# Nanobody substitutions at the interface with a Txe/YoeB toxin

The target is a Txe/YoeB family addiction module toxin from Porphyromonas.

Target sequence: MFQILFSQRAESDYDFITKNWSQASVRKVIKLLTEIEQDPRVGTGKPEQLKHYKDKEIWSRRIDKKNRLIYSIDNDEVLVILISMIGHYADK

Starting nanobody, numbered sequentially along the chain: QLQLVESGGGLVQAGGSLRLSCTASGSVYGMGWFRQGPGKEREFVAVINVNNGRTYYVDSVKGRFTISRDNAKNTLYLQMNSLKSEDTAVYYCAALTPASRFRMYWGKGTRVTVSS

This is the structural model for those sequences.
């Protein structure tokens, strides 16, 4: 089971989501986070590896048409850092 | 709700050491350290999973910093050795609780200043 932590951007996005999105959409985000904690490479939302760096991998899961959950998996398989949840990953 | 109280910050010369502490007021799922340098975004430093004891560090501190936990005191430590001026920051303790696994709680921070 992975430890999940939030980047500053992901914490801001999550706060916005919990306050402004439908309850059904919020439940979907929580489900994605629960799946990532158990196995960050398998689950719903079409998990897709975007990048592979020496010390981490960058992955994506679909939340809806407009929004993706972007996260990193550390090389030691201990930590997932949530990067963003609103919009698409544009930063390289 | 959950309270995190950091201590141990201070002024130290480059090459020196400091030990930070963070005491949690209740049960935690995971605990870690972040830091925010002058004019920078808050960045990850280290984490320990309280269930299995596994640790992870940002590359810039590997081999110099050690995260540990005293379960009896509900206290998280960060031993910082071979400090560099780049380590100057406000250090924040962060935790997740079993009841709010996907909401982070933060301490007020403790300032570390590394002089050349």
């Amino acid at each position: 089971m992975f430890q999940i932590l939030f980047s500053q951007r992901a914490e801001s996005d999550y706060d916005f989501i919990t306050k402004n999105w439908s309850q059904a959409s919020v439940r979907k985000v929580i489900k994605l986070l629960t799946e990532i904690e158990q196995d960050p490479r398998v689950g719903t939302g079409k998990p897709e590896q975007l990048k592979h760096y020496k010390d981490k991998e960058i992955w994506s899961r679909r939340i809806d048409k407009k929004n993706r959950l972007i996260y990193s998996i550390d090389n030691d398989e201990v930590l997932v850092i949530l990067i963003s949840m609103i919009g698409h990953y544009a930063d390289k | 709700q959950l309270q995190l109280v950091e201590s141990g910050g201070g002024l130290v010369q480059a090459g020196g050491s400091l030990r930070l502490s963070c005491t949690a007021s209740g049960s935690v799922y995971g605990m870690g350290w972040f830091r925010q340098g002058p004019g920078k975004e808050r960045e990850f430093v280290a984490v320990i999973n309280v269930n299995n004891g596994r640790t992870y560090y940002v590359d810039s501190v590997k081999g110099r910093f050690t995260i540990s936990r005293d379960n009896a005191k509900n206290t998280l430590y960060l031993q910082m050795n071979s400090l560099k001026s780049e380590d100057t920051a406000v250090y924040y303790c962060a935790a997740l609780t079993p009841a709010s696994r996907f909401r982070m709680y933060w301490g007020k921070g403790t300032r570390v200043t590394v002089s050349s």

All structures and binding outcomes described here are computed rather than measured.

## CDR3 and CDR1

Modeling suggests that, with Y29M and F102H, the binder loses much of its affinity. In the starting design, CDR1 Tyr29 hydrogen-bonds to target Glu37, while CDR3 Phe102 nestles among target Ile4, Tyr14, Ile30, Leu33 and Thr34. The mutant cannot be placed reliably, but polar histidine probably suits this largely hydrophobic pocket poorly.

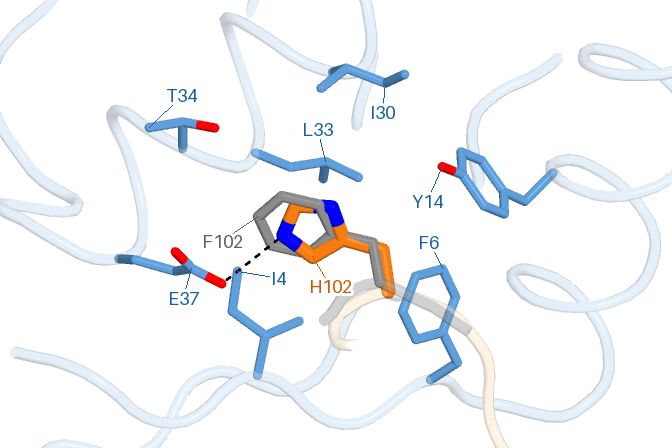
F102H near target Ile4, Ile30 and Leu33, with the old side chain gray, the new one orange and target residues blue. The close-ups each come from a single predicted structure, whose polar contacts are dashed; the text goes by what most predictions agree on, which may be fewer bonds.

In silico, the N51G/L96N/M104Y mutant's affinity declines relative to the working design, still the starting sequence. Binder Met104 lies against target strand residues Leu5 and Phe6, whereas binder Leu96 only grazes the target and Asn51 has no steady partner. The mutant's pose is uncertain, leaving the cause open.

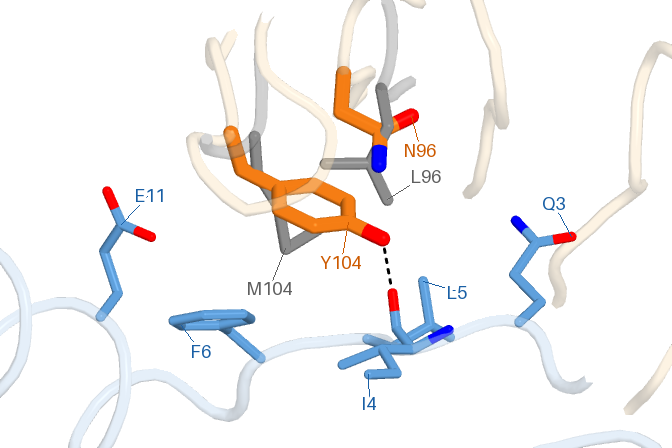
M104Y and L96N near target Gln3, Ile4, Leu5 and Phe6.

Introducing Y29Q, L96T and M104A is expected to weaken binding. No dependable pose emerges, although alanine is plausibly too short to cover target Leu5 and Phe6 as methionine does.

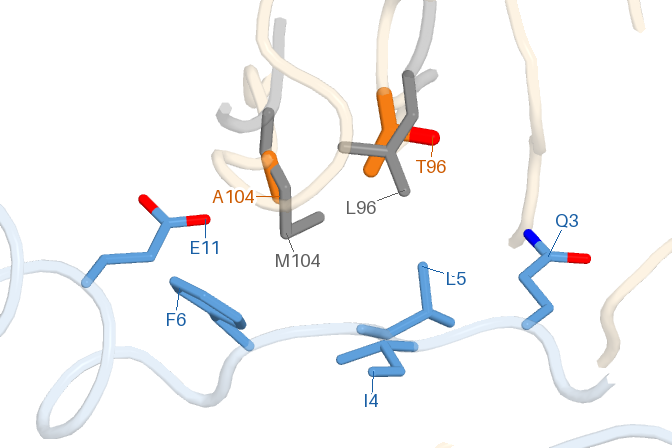
M104A and L96T beside target Gln3, Ile4, Leu5 and Phe6.

Modeling indicates that S100D with M104F raises affinity, and this mutant becomes the working design. Binder Phe104 keeps the hydrophobic contact with target Leu5, though not Phe6, and binder Asp100 brushes target Tyr14 where serine had no partner. Binder Arg103 also engages that helix, resting on target Tyr14 and hydrogen-bonding to Thr18. Some framework packing is lost, but so is a close approach of like charges between binder Asp59 and target Asp55. Either substitution could underlie the gain.

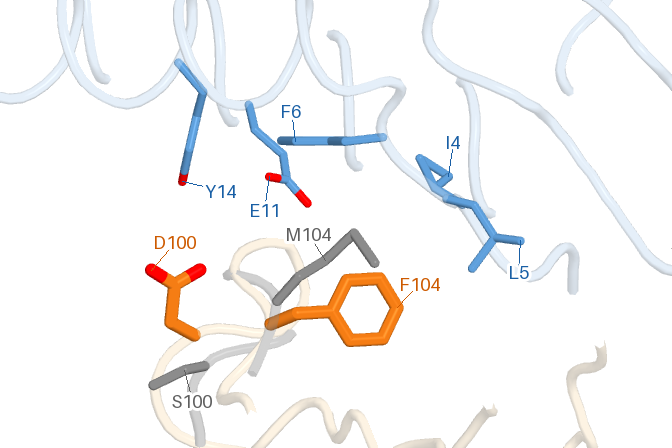
M104F and S100D with target Leu5, Phe6 and Tyr14.

The computed affinity of the R101Y/F102T mutant falls far below that of the working design, and its placement is unresolved. Tyrosine cannot reproduce the salt bridge from binder Arg101 to target Glu37, and threonine offers little surface to target Ile4, Phe6, Ile30 and Leu33. Both losses may contribute.

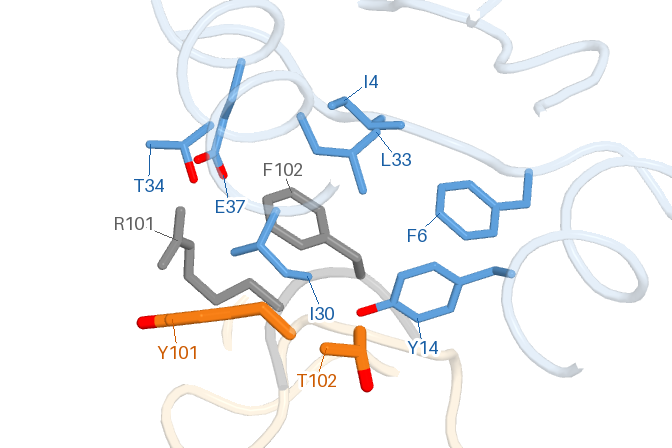
F102T and R101Y, laid onto the earlier design's pose, near target Ile4, Leu33 and Glu37.

Swapping in V47G and F102Y is predicted to give a weaker binder. Glycine removes framework packing against target Gln3 and Leu5. Binder Tyr102 stays in the pocket and hydrogen-bonds to target Glu37, but exchanges target Ile4 for Tyr14, which binder Arg103 releases. The added bond apparently does not offset these changes.

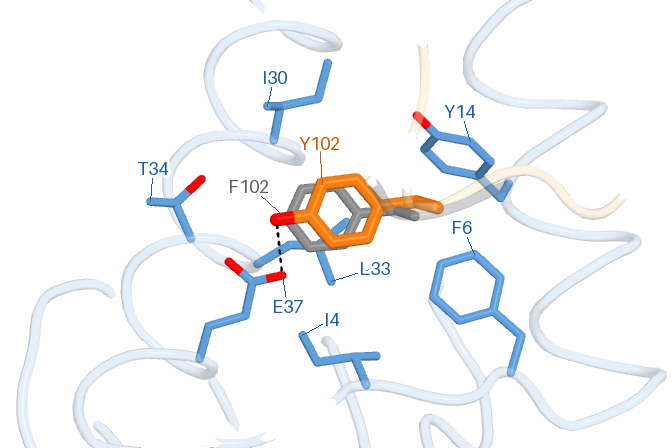
F102Y among target Phe6, Tyr14, Leu33 and Glu37.

## CDR2, the framework and the flanks of CDR3

According to the model, V50L increases affinity, and it is carried forward. Neither valine nor leucine at this CDR2 position touches the target steadily, so the contacts do not explain the gain.

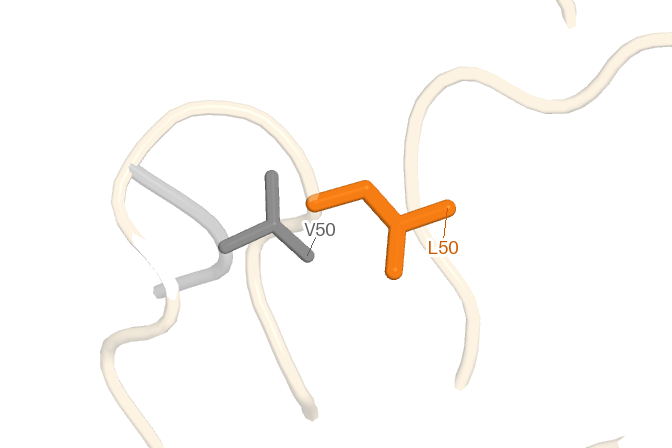
V50L, with no target residue close enough to be drawn.

In silico, the L96N/F104N mutant's affinity drops sharply. Binder Asn96 remains marginal, while Asn104 meets target Phe6 instead of Leu5. Binder Phe34 replaces Phe44 against that leucine, and binder Arg42 loses its salt bridge to target Glu11. A small amide is probably a poor replacement for a ring over this nonpolar patch.

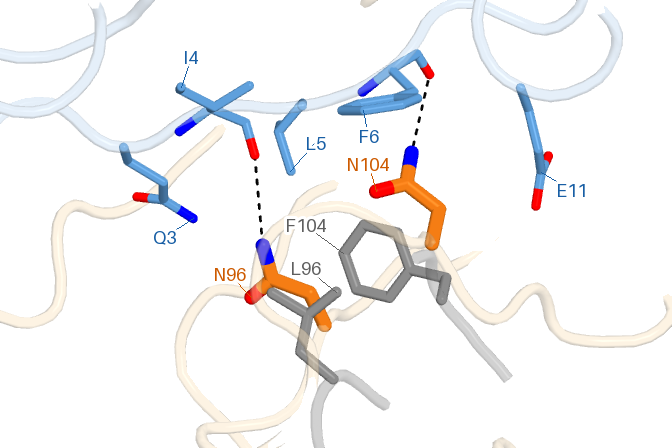
F104N and L96N near target Ile4, Leu5 and Phe6.

Introducing G30A and L96S is expected to strengthen binding, and both join the working design. Binder Ala30 now grazes target Gln3, while position 96 gives up its faint contact there. The benefit may be indirect, since binder Phe34, Phe44 and Phe102 gain packing against target Leu5, Leu79 and Glu37, respectively.

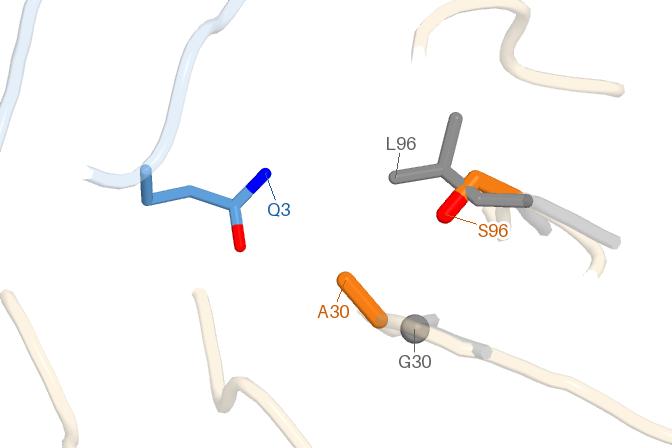
G30A and L96S with target Gln3.

Modeling suggests that V47N with Y56M greatly reduces affinity. Binder position 47 shifts from target Gln3 to Leu5, setting a polar group against a hydrophobic one. Binder Met56 keeps the tyrosine's contact with target Leu79 but trades Val78 for Asp74. Farther away, binder Asp100 and Arg103 both disengage from target Tyr14, suggesting a disturbance that spreads across the interface.

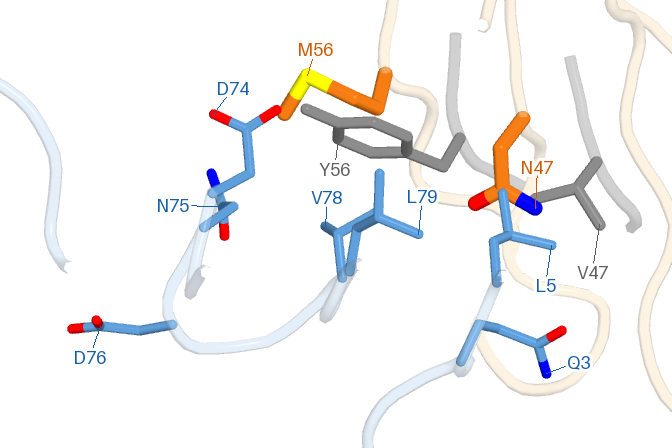
Y56M and V47N near target Leu5, Asp74, Val78 and Leu79.

The N49M/D100M mutant's computed affinity declines steeply. In the working design, binder Asn49 and Asp100 hydrogen-bond to target Gln3 and Tyr14, respectively. No reliable complex is obtained for the mutant, but methionine is unlikely to replace either bond.

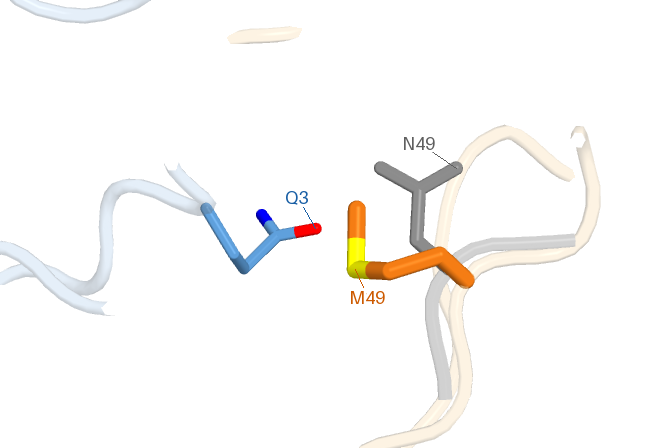
N49M, laid onto the earlier design's pose, beside target Gln3.

## The middle of CDR3 and framework position 56

Swapping in Y56S, R101K and F102K is predicted to leave a far weaker binder, with no settled pose. Binder Tyr56 had covered target Val78 and Leu79, and binder Arg101 had bonded to target Thr34 and Glu37. Lysine preserves the charge at 101, but at 102 it would bring a presumably costly charge into the hydrophobic pocket.

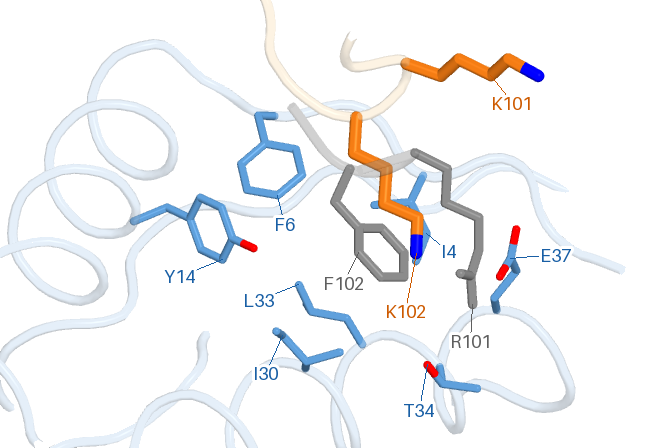
F102K and R101K near target Leu33, Thr34 and Glu37.

Modeling indicates that F102T alone costs the binder much of its affinity. The phenyl ring had contacted target Ile4, Phe6, Ile30, Leu33 and Glu37, and without it the binder has no well-defined placement. This isolates Phe102 as important, probably because its bulk fills the space between the target's strand and helix.

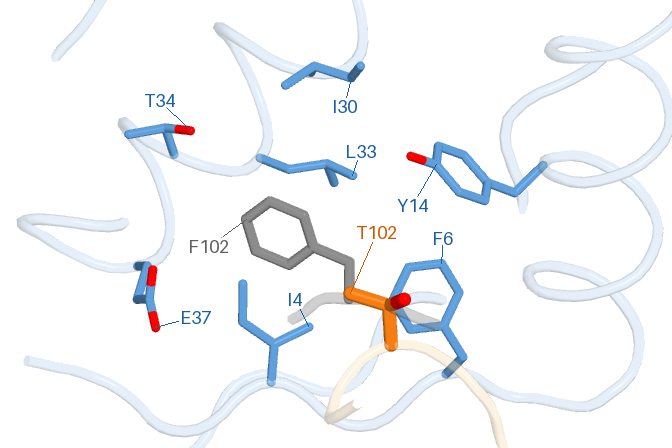
F102T among target Ile4, Phe6, Ile30 and Leu33.

In silico, the D100N/F104Y mutant binds far more weakly than the working design. Binder Tyr104 still covers target Leu5, but binder Asn100 loses the hydrogen bond to target Tyr14, which binder Arg103 also leaves. Binder Phe102 withdraws from target Phe6 and Ile30. Together, these conservative substitutions appear to unseat the loop.

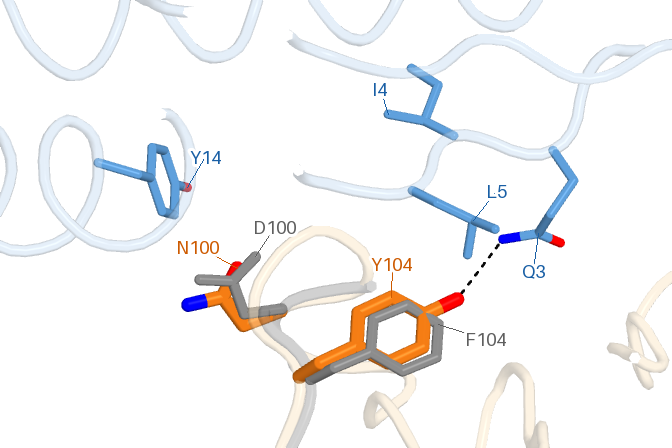
F104Y and D100N with target Leu5 and Tyr14.

Introducing Y56W is expected to leave binding about equally strong, and the working design keeps tyrosine. Tryptophan retains target Leu79, gives up Val78, and reaches Gln3 and Glu77, hydrogen-bonding to the latter's backbone. The gains and losses seem to balance.

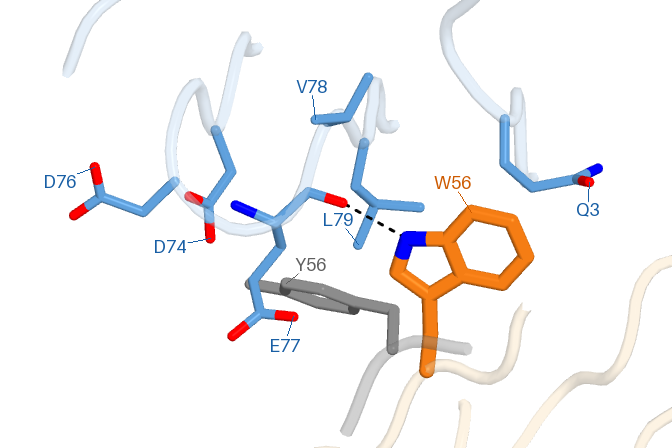
Y56W near target Gln3, Glu77, Val78 and Leu79.

According to the model, Y29F, Y56T and R101A together cause a large loss of affinity. Binder Tyr29 had only skimmed target Glu37, so the likelier causes are removal of the ring over target Val78 and Leu79 and of the arginine's salt bridge. The mutant's geometry is too uncertain to confirm this.

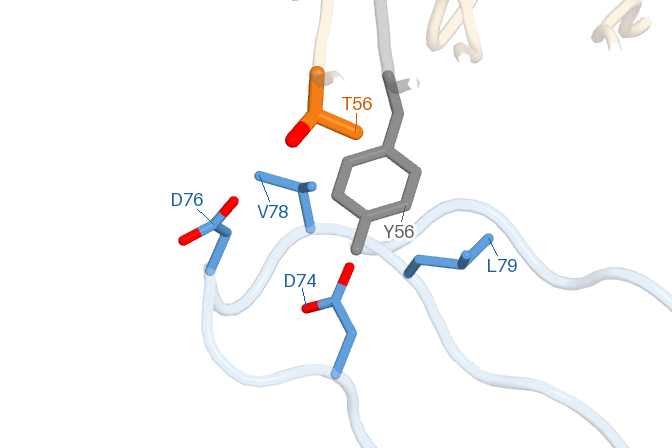
Y56T beside target Val78 and Leu79.

The Y29K/R101N/F104R mutant's computed affinity is far below the working design's, and no trustworthy pose is found. Asparagine lacks the charge that paired with target Glu37, while arginine would place a charge by target Leu5. Positive residues added elsewhere apparently do not compensate.

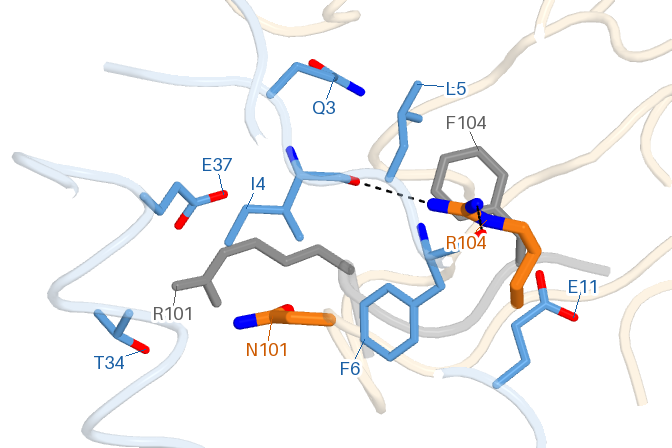
F104R and R101N near target Leu5, Thr34 and Glu37.

## CDR2 and its surroundings

Swapping in V28T, N51Y and T55L is predicted to give a stronger binder, and all three are carried forward. None of these positions contacts the target steadily, before or after. However, binder Lys62 gains a salt bridge to target Glu77, and binder Tyr56 moves from target Val78 onto that glutamate. An indirect adjustment is plausible, though it cannot be assigned to one substitution.

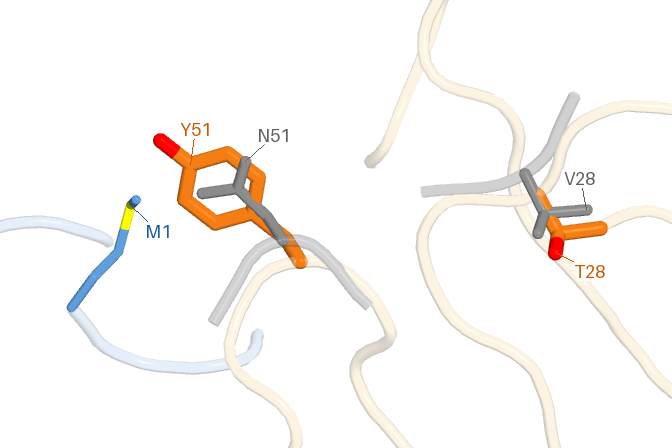
N51Y and V28T with target Met1.

Modeling suggests that Y51I, R54Y and D100S lower affinity, so the working design is unchanged. Binder position 51 stays out of contact. Binder Tyr54 loses the arginine's hydrogen bond to the target Glu77 backbone and its packing against Val78. Binder Ser100 releases target Tyr14, and binder Arg103 shifts from target Thr18 to Phe6 and Glu11. Either site could account for the decline.

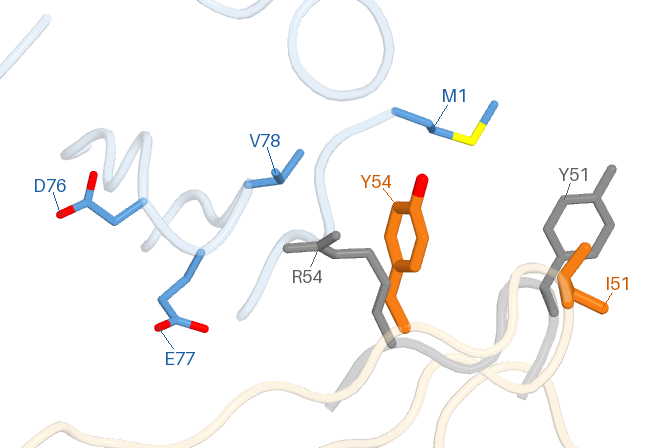
R54Y and Y51I near target Asp76, Glu77 and Val78.

## The interface as a whole

The best design carries V28T, G30A, V50L, N51Y, T55L, L96S, S100D and M104F. It is predicted to bind far better than the starting nanobody, with a confidently modeled interface.

Final sequence: QLQLVESGGGLVQAGGSLRLSCTASGSTYAMGWFRQGPGKEREFVAVINLYNGRLYYVDSVKGRFTISRDNAKNTLYLQMNSLKSEDTAVYYCAASTPADRFRFYWGKGTRVTVSS

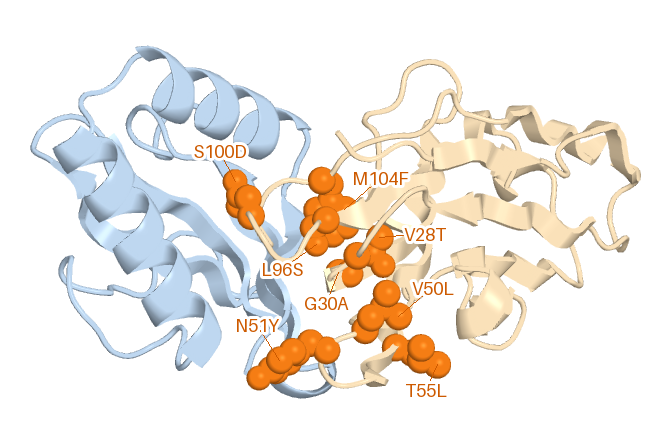
The final complex, with the target pale blue, the binder pale orange and side chains that differ from the start as orange spheres.

The predictions favor a hydrophobic center. The clearest requirement is binder Phe102, in the pocket formed by target Ile4, Phe6 and Leu33. Binder Phe34, Phe44, Val47 and Phe104 supply nonpolar cover for target Leu5, and either tyrosine or tryptophan at binder position 56 suits target Leu79.

Around this center, they favor matched polar partners, although the evidence comes from combined substitutions: binder Arg101 for target Glu37, Asp100 for target Tyr14, Asn49 for target Gln3, and Arg54 for the target Glu77 backbone. In the final model, binder Arg42, Lys62 and Arg103 also form salt bridges with target Glu11, Glu77 and Asp15, respectively.

The predictions disfavor threonine at binder position 102, along with combinations that put small, polar or charged residues at 47, 102 or 104, remove the ring at 56, or strip away those polar partners. Most predicted gains come from positions with little direct contact, in mutants that leave the central side chains intact.